# Side-chain changes at an antibody interface with a BrnT family toxin

The surface covered by this antibody Fv centres on a polar loop of its target, a BrnT family toxin from Pseudomonadota. It continues along the adjoining strand and takes in a hydrophobic patch and part of a helix. All structures and binding outcomes here come from prediction, and none has been measured.

Target sequence: MQFTCNSIKNEINIRDRCLPLLAAQVMFNSDMVVREDTRKAYPERRFIGYNTIDGRLMVVVFCIPADDHIHIISFRKANRREQTKFENQSF

Starting design: VH: QVQLQHSGGGLEQPGGSLRISCAASGFPVLDYHMSWVRQAPGKGLQWVSTILQGVNLIHYADSVRGRFTVSRDTSKNMVYLQMNSLRVEDTALYYCVKSLRGQFFWGQGTLVTVSS VL: DIQMTQSPATLSVSPGETVTLSCRASQSVSSRLAWYRHKAGQAPMILVSGASKLASGAPARFSGSGYGTEFTLTITSLQSEDFAVYYCLQYNSYPLTFGQGTKVEVK

Structure prediction before any mutation:
């Protein structure tokens, strides 16, 4: 399984959030909840993953350019609304 | 009632192909991670593959990568394991497993035997 | 790959005893650790997931604990159906890996 990201977006995410985009790899396990992101007309299919890292709920946005290839678009901590939805299992 | 019904097991020769199936009832297969786990005679449990919930992303064990293909048919609510280039060491009882958020449910398994 | 090592390999005990089984991961799996009981001729039965969460339908005599690399399963007051093989599973990262199993047998 190959993980990639945009280098400029990665630098911005490190600067603004202290989170390397590729650190999101650890979210890709049997606990991840995935939804397709249909809120906008993206040029490619995008997905939103929700999972905990060391007990903290995180959010990853990604696409799948090819089999065995995950491209990480964004990675952040969940906000309070997302935490509440996750705790209530209402995603 | 949640159920996982297996079919398609049997005897094959080395180098042959076989497709085994897992029919789910009581839940949509797209809504859960669906895994194949196997147990060779006299051995422990070995994970084979997982197709992720909600997305067509599949992980394979190294021992089956390139030979086995997982797919699902959401209209029939089925998960398939296509096994090509079979080897004697693929002989095992194959289980279909539903999982999400630390919840696991196992089917009863189907036997695949690979021998000359 | 994360290696899961169970101990002991075999445990000989009498019904009604309390036993503790151990599972060690070669690197942290956080709390993503499950325990299974596997009786011959049956599907594996989930007992514990999330290291310490008793699975729906699992008997209350089972309890799990641990975080990171060290995990235990405790069975209080062993019943006849508890003489079986027990597996731990890490589901934190792919490939998913099972321990080699602990056989619990009657003394």
């Amino acid at each position: 399984m190959q993980f990639t990201c945009n280098s400029i977006k990665n630098e911005i995410n490190i600067r603004d959030r202290c989170l390397p985009l590729l650190a999101a790899q650890v979210m890709f396990n049997s606990d991840m909840v995935v939804r397709e992101d249909t809120r906008k007309a993206y040029p490619e299919r995008r997905f939103i993953g929700y999972n905990t890292i060391d007990g903290r709920l995180m959010v990853v946005v990604f696409c799948i350019p090819a089999d065995d290839h995950i491209h990480i678009i964004s990675f952040r901590k969940a906000n309070r609304r997302e935490q509440t939805k996750f705790e209530n299992q209402s995603f | 009632q949640v159920q996982l019904q297996h079919s398609g097991g049997g005897l094959e020769q080395p180098g042959g192909s076989l497709r085994i199936s897992c029919a789910a009832s009581g839940f949509p297969v797209l809504d859960y991670h669906m895994s194949w786990v196997r147990q060779a005679p006299g051995k422990g449990l070995q994970w084979v593959s997982t197709i992720l919930q909600g997305v067509n992303l599949i992980h394979y064990a190294d021992s089956v990568r390139g030979r086995f293909t997982v797919s699902r048919d959401t209209s029939k609510n089925m998960v398939y394991l296509q096994m090509n280039s079979l080897r004697v060491e693929d002989t095992a009882l194959y289980y279909c497993v539903k999982s999400l958020r630390g919840q696991f449910f196992w089917g009863q398994g189907t036997l695949v035997t690979v021998s000359s | 790959d994360i290696q899961m090592t169970q101990s002991p390999a075999t445990l000989s005990v009498s019904p009604g005893e309390t036993v503790t089984l151990s599972c060690r991961a070669s690197q942290s799996v956080s709390s993503r650790l499950a325990w299974y009981r596997h009786k011959a001729g049956q599907a594996p039965m989930i007992l514990v997931s999330g290291a310490s969460k008793l699975a729906s339908g699992a008997p209350a005599r089972f309890s799990g604990s641990g975080y990171g690399t060290e995990f235990t399963l405790t069975i209080t007051s062993l019943q006849s159906e508890d003489f079986a093989v027990y597996y731990c599973l890490q589901y934190n990262s792919y490939p998913l890996t099972f321990g080699q199993g602990t056989k619990v047998e009657v003394k």

Binder residues carry the prefix VH or VL, and residues without a prefix belong to the target. Numbering runs sequentially along each chain and follows no antibody scheme.

In the starting model, VH H33, VH G102 and several VL residues surround the N29–D31 loop. VH Q53 hydrogen-bonds to the strand at V34, VH V55 and VH L57 cover the hydrophobic patch, and VH R101 reaches the helix at F86 and Q89.

## The loop margin, hydrophobic patch and periphery

The first candidate is VH G54R + VL Y94F. The glycine only grazes F47, while the tyrosine rests against N29. For this pair, predicted binding to the target is higher, and the candidate becomes the working design, on which further changes are built.

VH R54 now lies against V34, and VL F94 keeps the N29 contact without a hydroxyl. VH V55 loses its contact with V34, and VL Y91 its contact with S30. The arginine may help by covering more of the strand, but the two contributions cannot be separated.

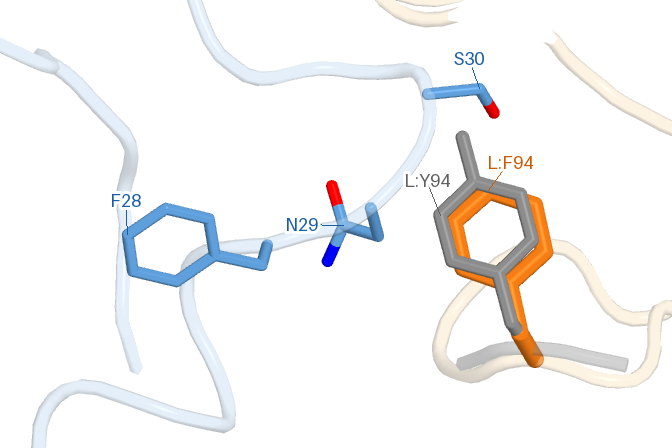
VL Y94F beside F28, N29 and S30, with the old side chain in gray, the new one in orange and target residues in blue. Dashes in these pictures mark polar contacts in a single prediction; the discussion ignores those that don't recur across predictions.

VH L57F + VH S99T alters a leucine seated among M1, F28, I64 and I70, and a serine at the fringe of S30. Bearing these substitutions, the binder is predicted to bind less strongly, and the pair is dropped. VH F57 reaches D68 but gives up F28, while VH T99 remains as marginal as the serine. A flat, rigid ring may fit the patch less well than a branched aliphatic side chain.

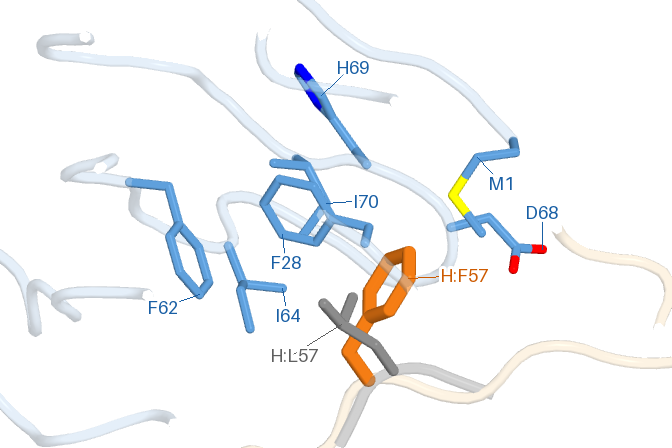
VH L57F with nearby target residues, including M1, F28, I64, D68 and I70.

VL K53R replaces a CDR-L2 lysine that has no persistent contact with the target. It yields a binder expected to grip about as firmly as the working design, which stays as it is. The arginine also finds no lasting partner, and although VH L57 loses F28 in this model, a neutral result is reasonable for a charge-preserving change outside the interface.

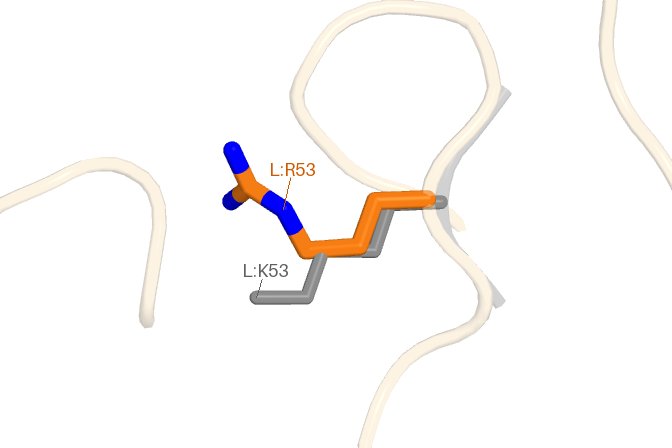
VL K53R, with no target residue near enough to be drawn.

Next comes VH L57F alone, again replacing the leucine that touches M1, F28, I64 and I70. It hurts predicted binding and is not kept. The ring retains M1 and I70 but loses F28 and I64. Phenylalanine is thus unfavorable even without the accompanying threonine, which suggests that shape matters here as well as hydrophobicity.

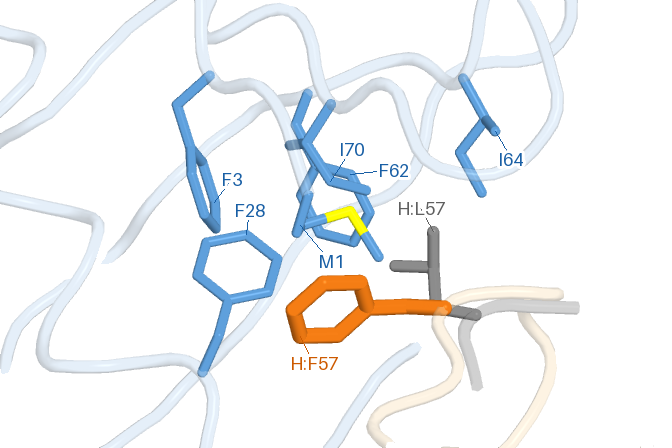
VH L57F among M1, F3, F28, F62, I64 and I70.

## CDR-H2 along the strand and patch

VH Q53W changes the glutamine that lies against V34 and hydrogen-bonds to its backbone. According to the prediction, this variant binds far worse than the working design. Tryptophan touches V33 and V34 but makes no backbone bond, and VH R54 loses V34. A new salt bridge from VH R65 to D68 and a contact between VL F94 and F28 do not compensate. The strand probably favors a slim amide that can approach its backbone with suitable geometry.

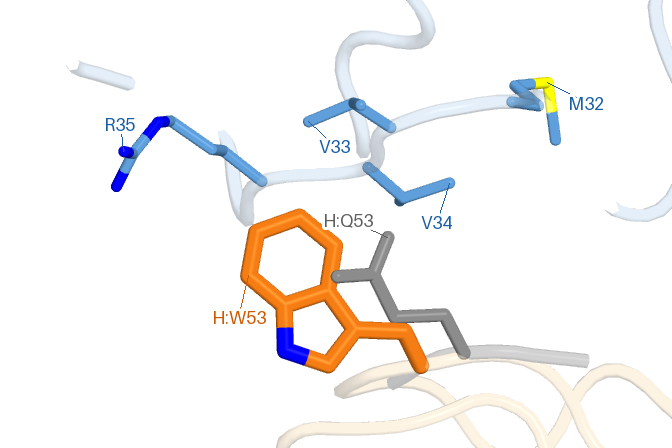
VH Q53W next to M32, V33, V34 and R35.

VH L57Q puts a polar amide where leucine meets M1, F28, I64 and I70. For this change, computed binding is much lower, so the leucine stays. Glutamine holds only M1 and I70, although VL F94 picks up F28. An amide is costly to strip of water, and this nonpolar patch appears to offer no hydrogen bond in return.

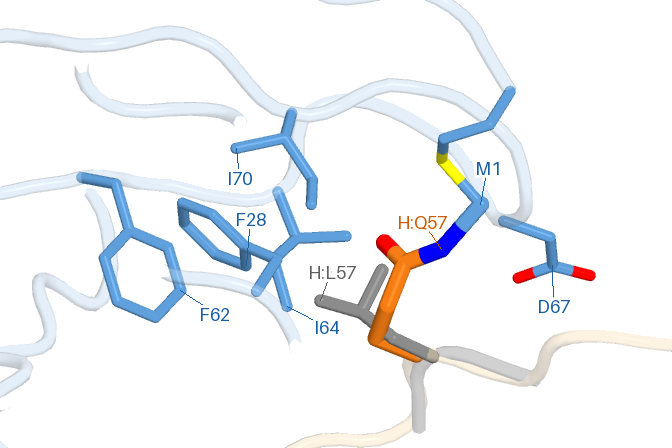
VH L57Q with M1, F28, F62, I64, D67 and I70.

VH L57K introduces a positive charge at the same hydrophobic contact. With lysine there, the modelled binder binds far less strongly than the working design. F28 and I64 are again lost, and VH H59 also parts from M1. Phenylalanine alone forfeits the same contacts at this position with a smaller penalty, so burying a polar or charged group probably adds a cost of its own.

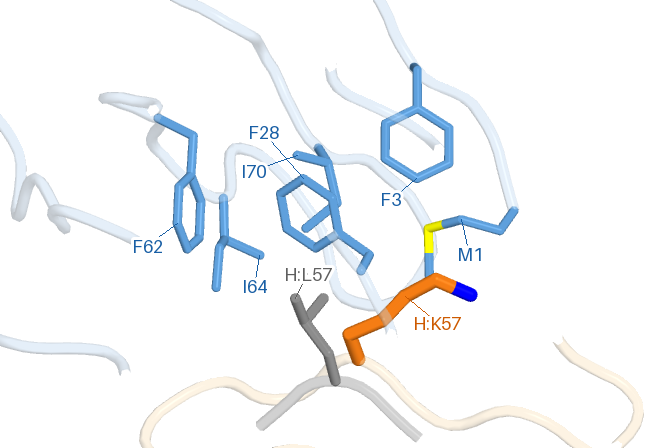
VH L57K and the surrounding M1, F3, F28, F62, I64 and I70.

## Both sides of the central loop

VH L52I + VL R32Y changes residues on either side of the loop. The leucine brushes F28, N29 and M32. The arginine lies against N29 and D31, forms a salt bridge with D31, and hydrogen-bonds to N51 and to the side chain and backbone of T52. The pair yields a weaker predicted grip than the working design and is set aside.

VL Y32 still touches D31 and bonds to N51 and the T52 backbone, but the salt bridge, the N29 contact and the T52 side-chain bond disappear. VH I52 only skims N29 and V34, and VH L57 loses F28. The missing charge pair is a plausible cause, though neither change is tested alone.

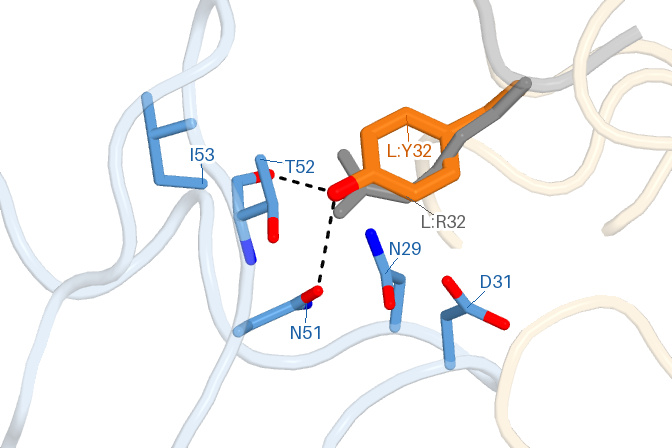
VL R32Y beside N29, D31, N51, T52 and I53.

Consider next VH L52F, which enlarges the leucine lying just within reach of F28, N29 and M32. It helps predicted binding and enters the working design. The ring now sits firmly against those same residues, probably filling space that leucine leaves open. Its neighbors also adjust: VH Q53 gains contact with V33 and a hydrogen bond to R35, while VH R54 moves from V34 to R35. Some of the benefit may come through this rearrangement.

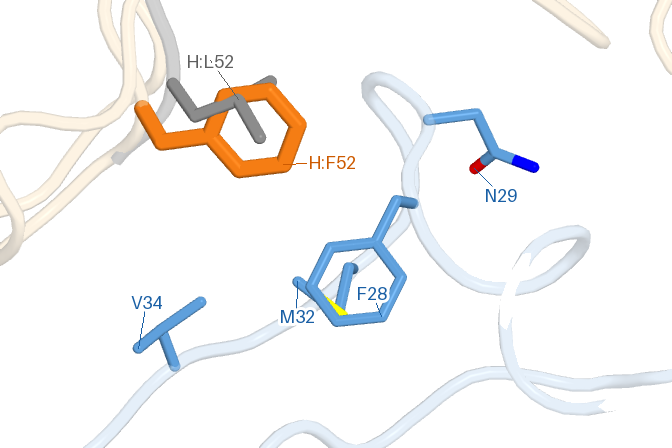
VH L52F with F28, N29, M32 and V34.

VH H33T + VL R32H + VL Y91S shortens several side chains around the loop. VH H33 hydrogen-bonds to the backbone of S30 and M32, VL R32 links D31 with N51 and T52, and VL Y91 leans on D31. The prediction has this variant binding worse than the working design.

VH T33 makes neither backbone bond. VL H32 and VL S91 both hydrogen-bond to D31, and the histidine keeps the T52 backbone bond, but the salt bridge and the N51 bond are gone. VH Q53 also loses R35. The new polar contacts seem insufficient to replace the original network.

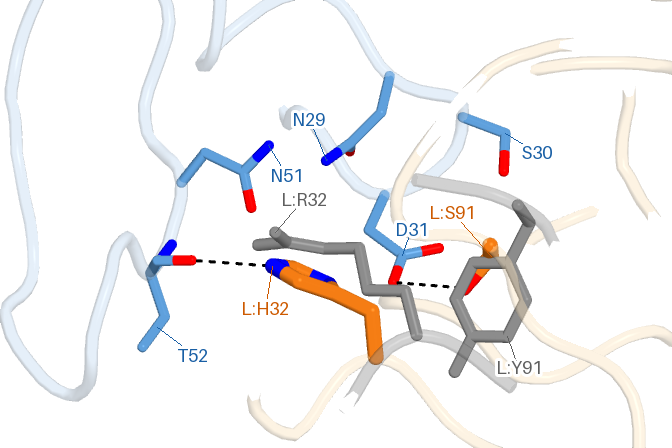
VL R32H + VL Y91S with N29, S30, D31, N51 and T52.

VH R54G + VL F94M removes an arginine lying against the like-charged R35 and replaces the ring that rests on N29. For this combination, modelled binding is lower, and neither change is kept. Glycine scarcely reaches V34 and F47, methionine sits loosely by F28, N29 and S30, and the bond from VH Q53 to R35 is lost. Any relief of charge repulsion is apparently outweighed by poorer contact at one or both sites.

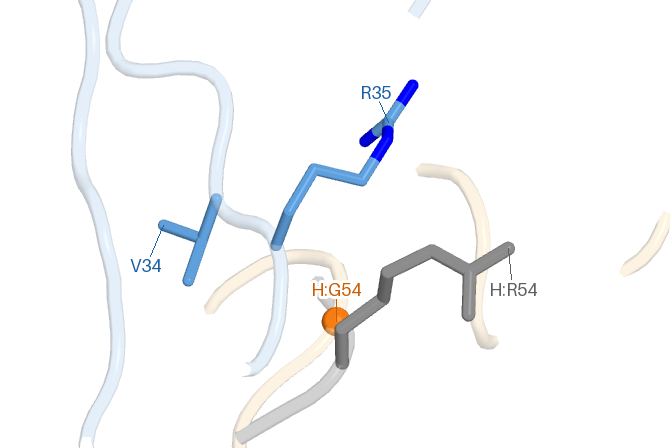
VH R54G beside V34 and R35.

VH Q53M + VL R32T replaces the glutamine bonded to R35 and the V34 backbone, together with the arginine that engages N29, D31, N51 and T52. Carrying both, the binder is expected to bind far less strongly than the working design.

Methionine makes no stable target contact, and threonine hardly reaches D31. VH H33 also loses its bond to S30, while VH R54 and VH V55 find new contacts with F47 and F62, respectively. Removing polar anchors from both chains at once probably explains the size of the drop.

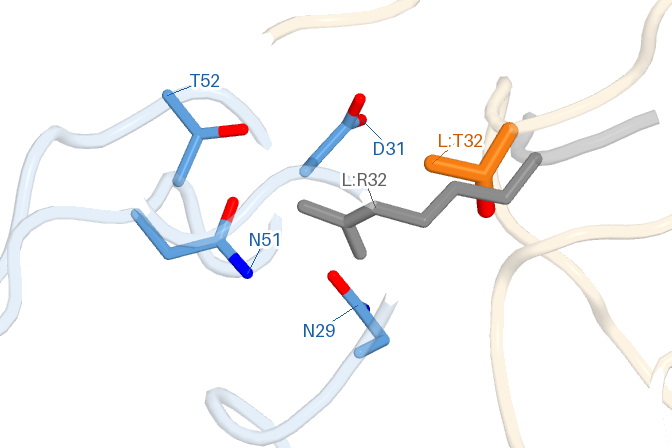
VL R32T with N29, D31, N51 and T52.

## The hydrophobic patch and the VL rim

In VH L57I + VH S99T + VL L96E, the outgoing VH leucine currently touches M1, F28 and I70, the serine grazes S30, and the VL leucine has no consistent partner. The combination yields a binder predicted to grip more firmly, and all three changes pass into the working design.

VH I57 leaves M1 and contacts F28, F62, I64 and I70. VL E96 gains a hydrogen bond to S30, VH R54 gains one to the V34 backbone, and VH T99 stays peripheral. A closer aliphatic fit and the new polar contacts are all plausible contributors, but no single change can take the credit.

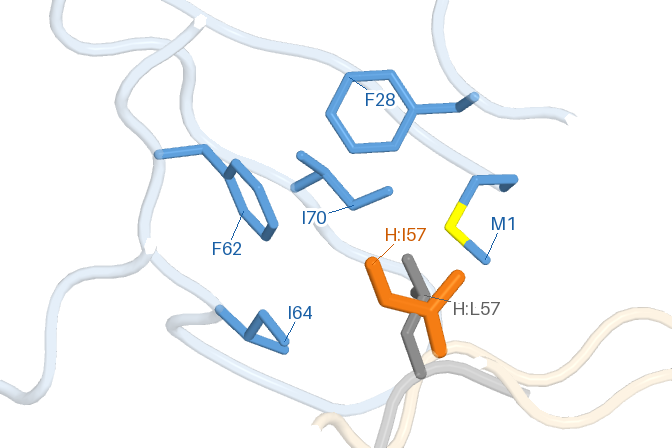
VH L57I among M1, F28, F62, I64 and I70.

VL S30R + VL N92Q concerns a serine at the edge of D54 and an asparagine whose backbone hydrogen-bonds to N29. The pair leaves predicted binding about the same and is not adopted. VL R30 forms a salt bridge with D54, and VL Q92 adds a bond to the V26 backbone while preserving the one to N29. These added contacts do not explain the flat result, although competition from water at the rim may limit their value.

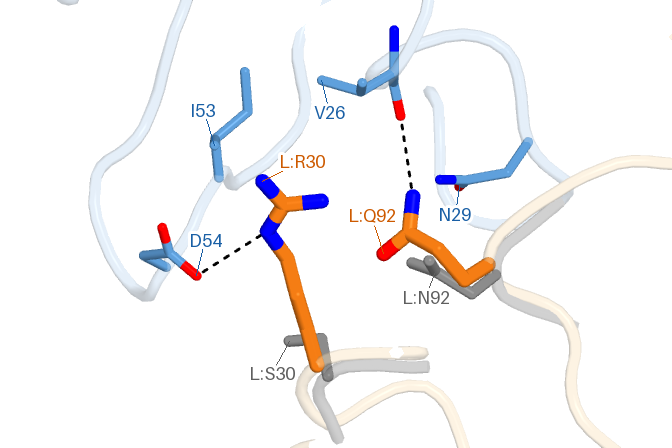
VL S30R + VL N92Q with V26, N29, I53 and D54.

## The strand, its neighbors and the helix

VH Q53R + VL R32Y changes the glutamine spanning V33, V34 and R35 and the arginine paired with D31. According to the prediction, this variant binds far worse than the working design.

VH R53 keeps only the V34 backbone bond, and VH R54 loses both its own bond there and its contact with R35. VL Y32 preserves the bonds to N51 and T52 but cannot form the salt bridge. Retaining those hydrogen bonds is evidently not enough. Extra positive charge near R35 and the lost pairing with D31 may both contribute.

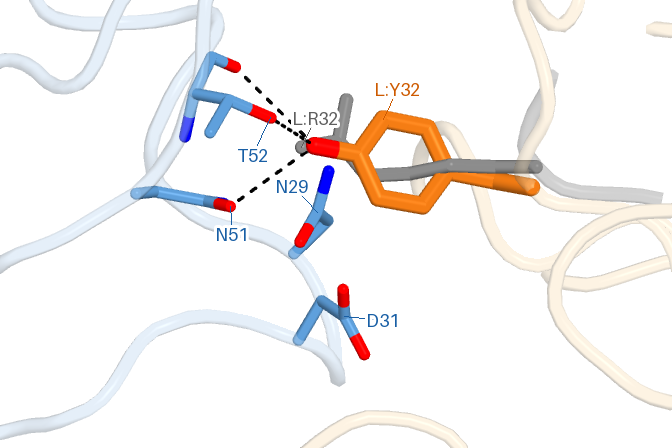
VL R32Y next to N29, D31, N51 and T52.

VH V55I + VH I58S + VL Y91H alters a valine set against V34, F47 and I64, an isoleucine that skims M1 and D68, and the tyrosine on D31. For this set, computed binding is lower, and the working design stands.

VH I55 trades V34 for F62, VH S58 has no steady partner, and VL H91 exchanges the D31 contact for a hydrogen bond to S30. Meanwhile VH H33 loses its S30 bond, VH F52 loses F28 and VH Q53 loses V33. Disturbance of these neighbors may outweigh the local gains.

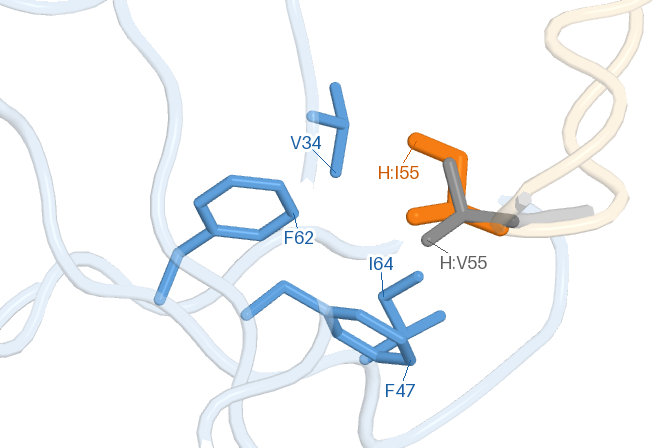
VH V55I with V34, F47, F62 and I64.

VH F52V + VH Q53F shrinks the ring covering F28, N29 and M32 and places a ring where glutamine bonds to V34 and R35. With these substitutions, the binder is predicted to bind much less strongly, and both are discarded. Valine makes only glancing contact with M32 and V34. Phenylalanine touches V33 and V34, but its side chain cannot supply the hydrogen bonds. The adjacent positions appear to have distinct roles, one filling space and the other satisfying polar groups.

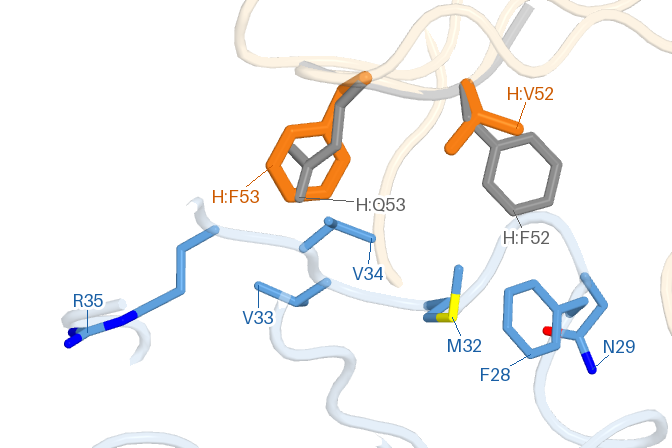
VH F52V + VH Q53F with F28, N29, M32, V33, V34 and R35.

VH I57F + VH R101W + VL Y91F spans the interface. The isoleucine contacts F28, F62, I64 and I70, the arginine touches V33 and F86 and bonds to the F86 backbone, and the tyrosine meets D31. The resulting binder grips less firmly than the working design in the model.

VH F57 touches only M1 and I70, VH W101 gains Q89 but loses the backbone bond, and VL F91 shifts from D31 to S30. The bonds from VH H33 to S30 and from VH R54 to V34 also disappear. Phenylalanine at VH position 57 is a likely contributor, given its earlier effect alone, while the effects of the other changes remain unresolved.

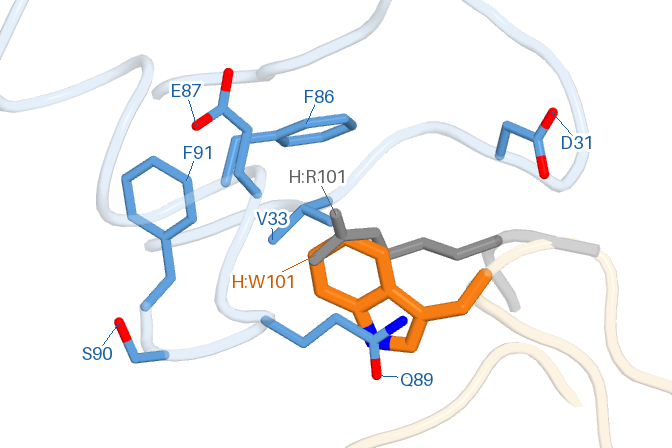
VH R101W with nearby target residues, including D31, V33, F86 and Q89.

## The interface as a whole

The best design carries VH L52F + VH G54R + VH L57I + VH S99T + VL Y94F + VL L96E. It is predicted to bind far better than the starting design, and its interface is modelled with confidence.

Final design: VH: QVQLQHSGGGLEQPGGSLRISCAASGFPVLDYHMSWVRQAPGKGLQWVSTIFQRVNIIHYADSVRGRFTVSRDTSKNMVYLQMNSLRVEDTALYYCVKTLRGQFFWGQGTLVTVSS VL: DIQMTQSPATLSVSPGETVTLSCRASQSVSSRLAWYRHKAGQAPMILVSGASKLASGAPARFSGSGYGTEFTLTITSLQSEDFAVYYCLQYNSFPETFGQGTKVEVK

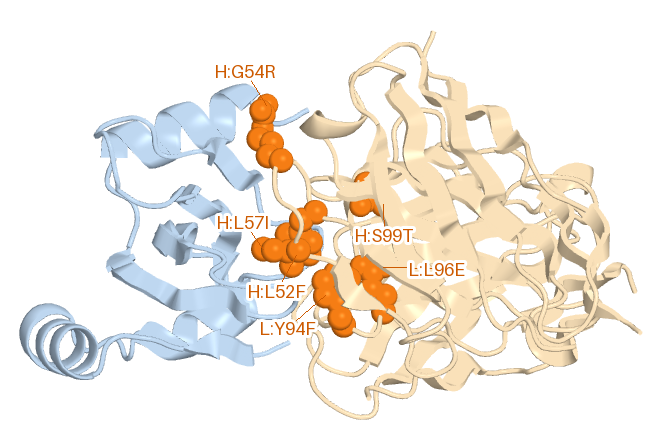
The whole final complex, with the target in pale blue, the binder in pale orange and side chains that differ from the start as orange spheres.

On the nonpolar surface, the predictions favor side chains matched in shape to each site. Phenylalanine at VH 52, against F28, N29 and M32, is the only gain traced to a single change. VH 57 suits leucine or isoleucine, beside a valine at VH 55. Phenylalanine at VH 57 weakens predicted binding, and glutamine or lysine weakens it greatly.

Along the strand and loop, the models favor glutamine at VH 53 for V34 and R35, histidine at VH 33 for the loop backbone, and arginine at VL 32 for D31, N51 and T52. VH R54, VL Y91, VL F94 and VL E96 also belong to the favored arrangement, although in this group only VH 53 is tested alone. Added contacts at the VL rim bring no clear benefit. The predictions argue against replacing VH Q53 with a bulky or nonpolar residue, giving up the D31 salt bridge, or shortening the side chains that hold the central loop.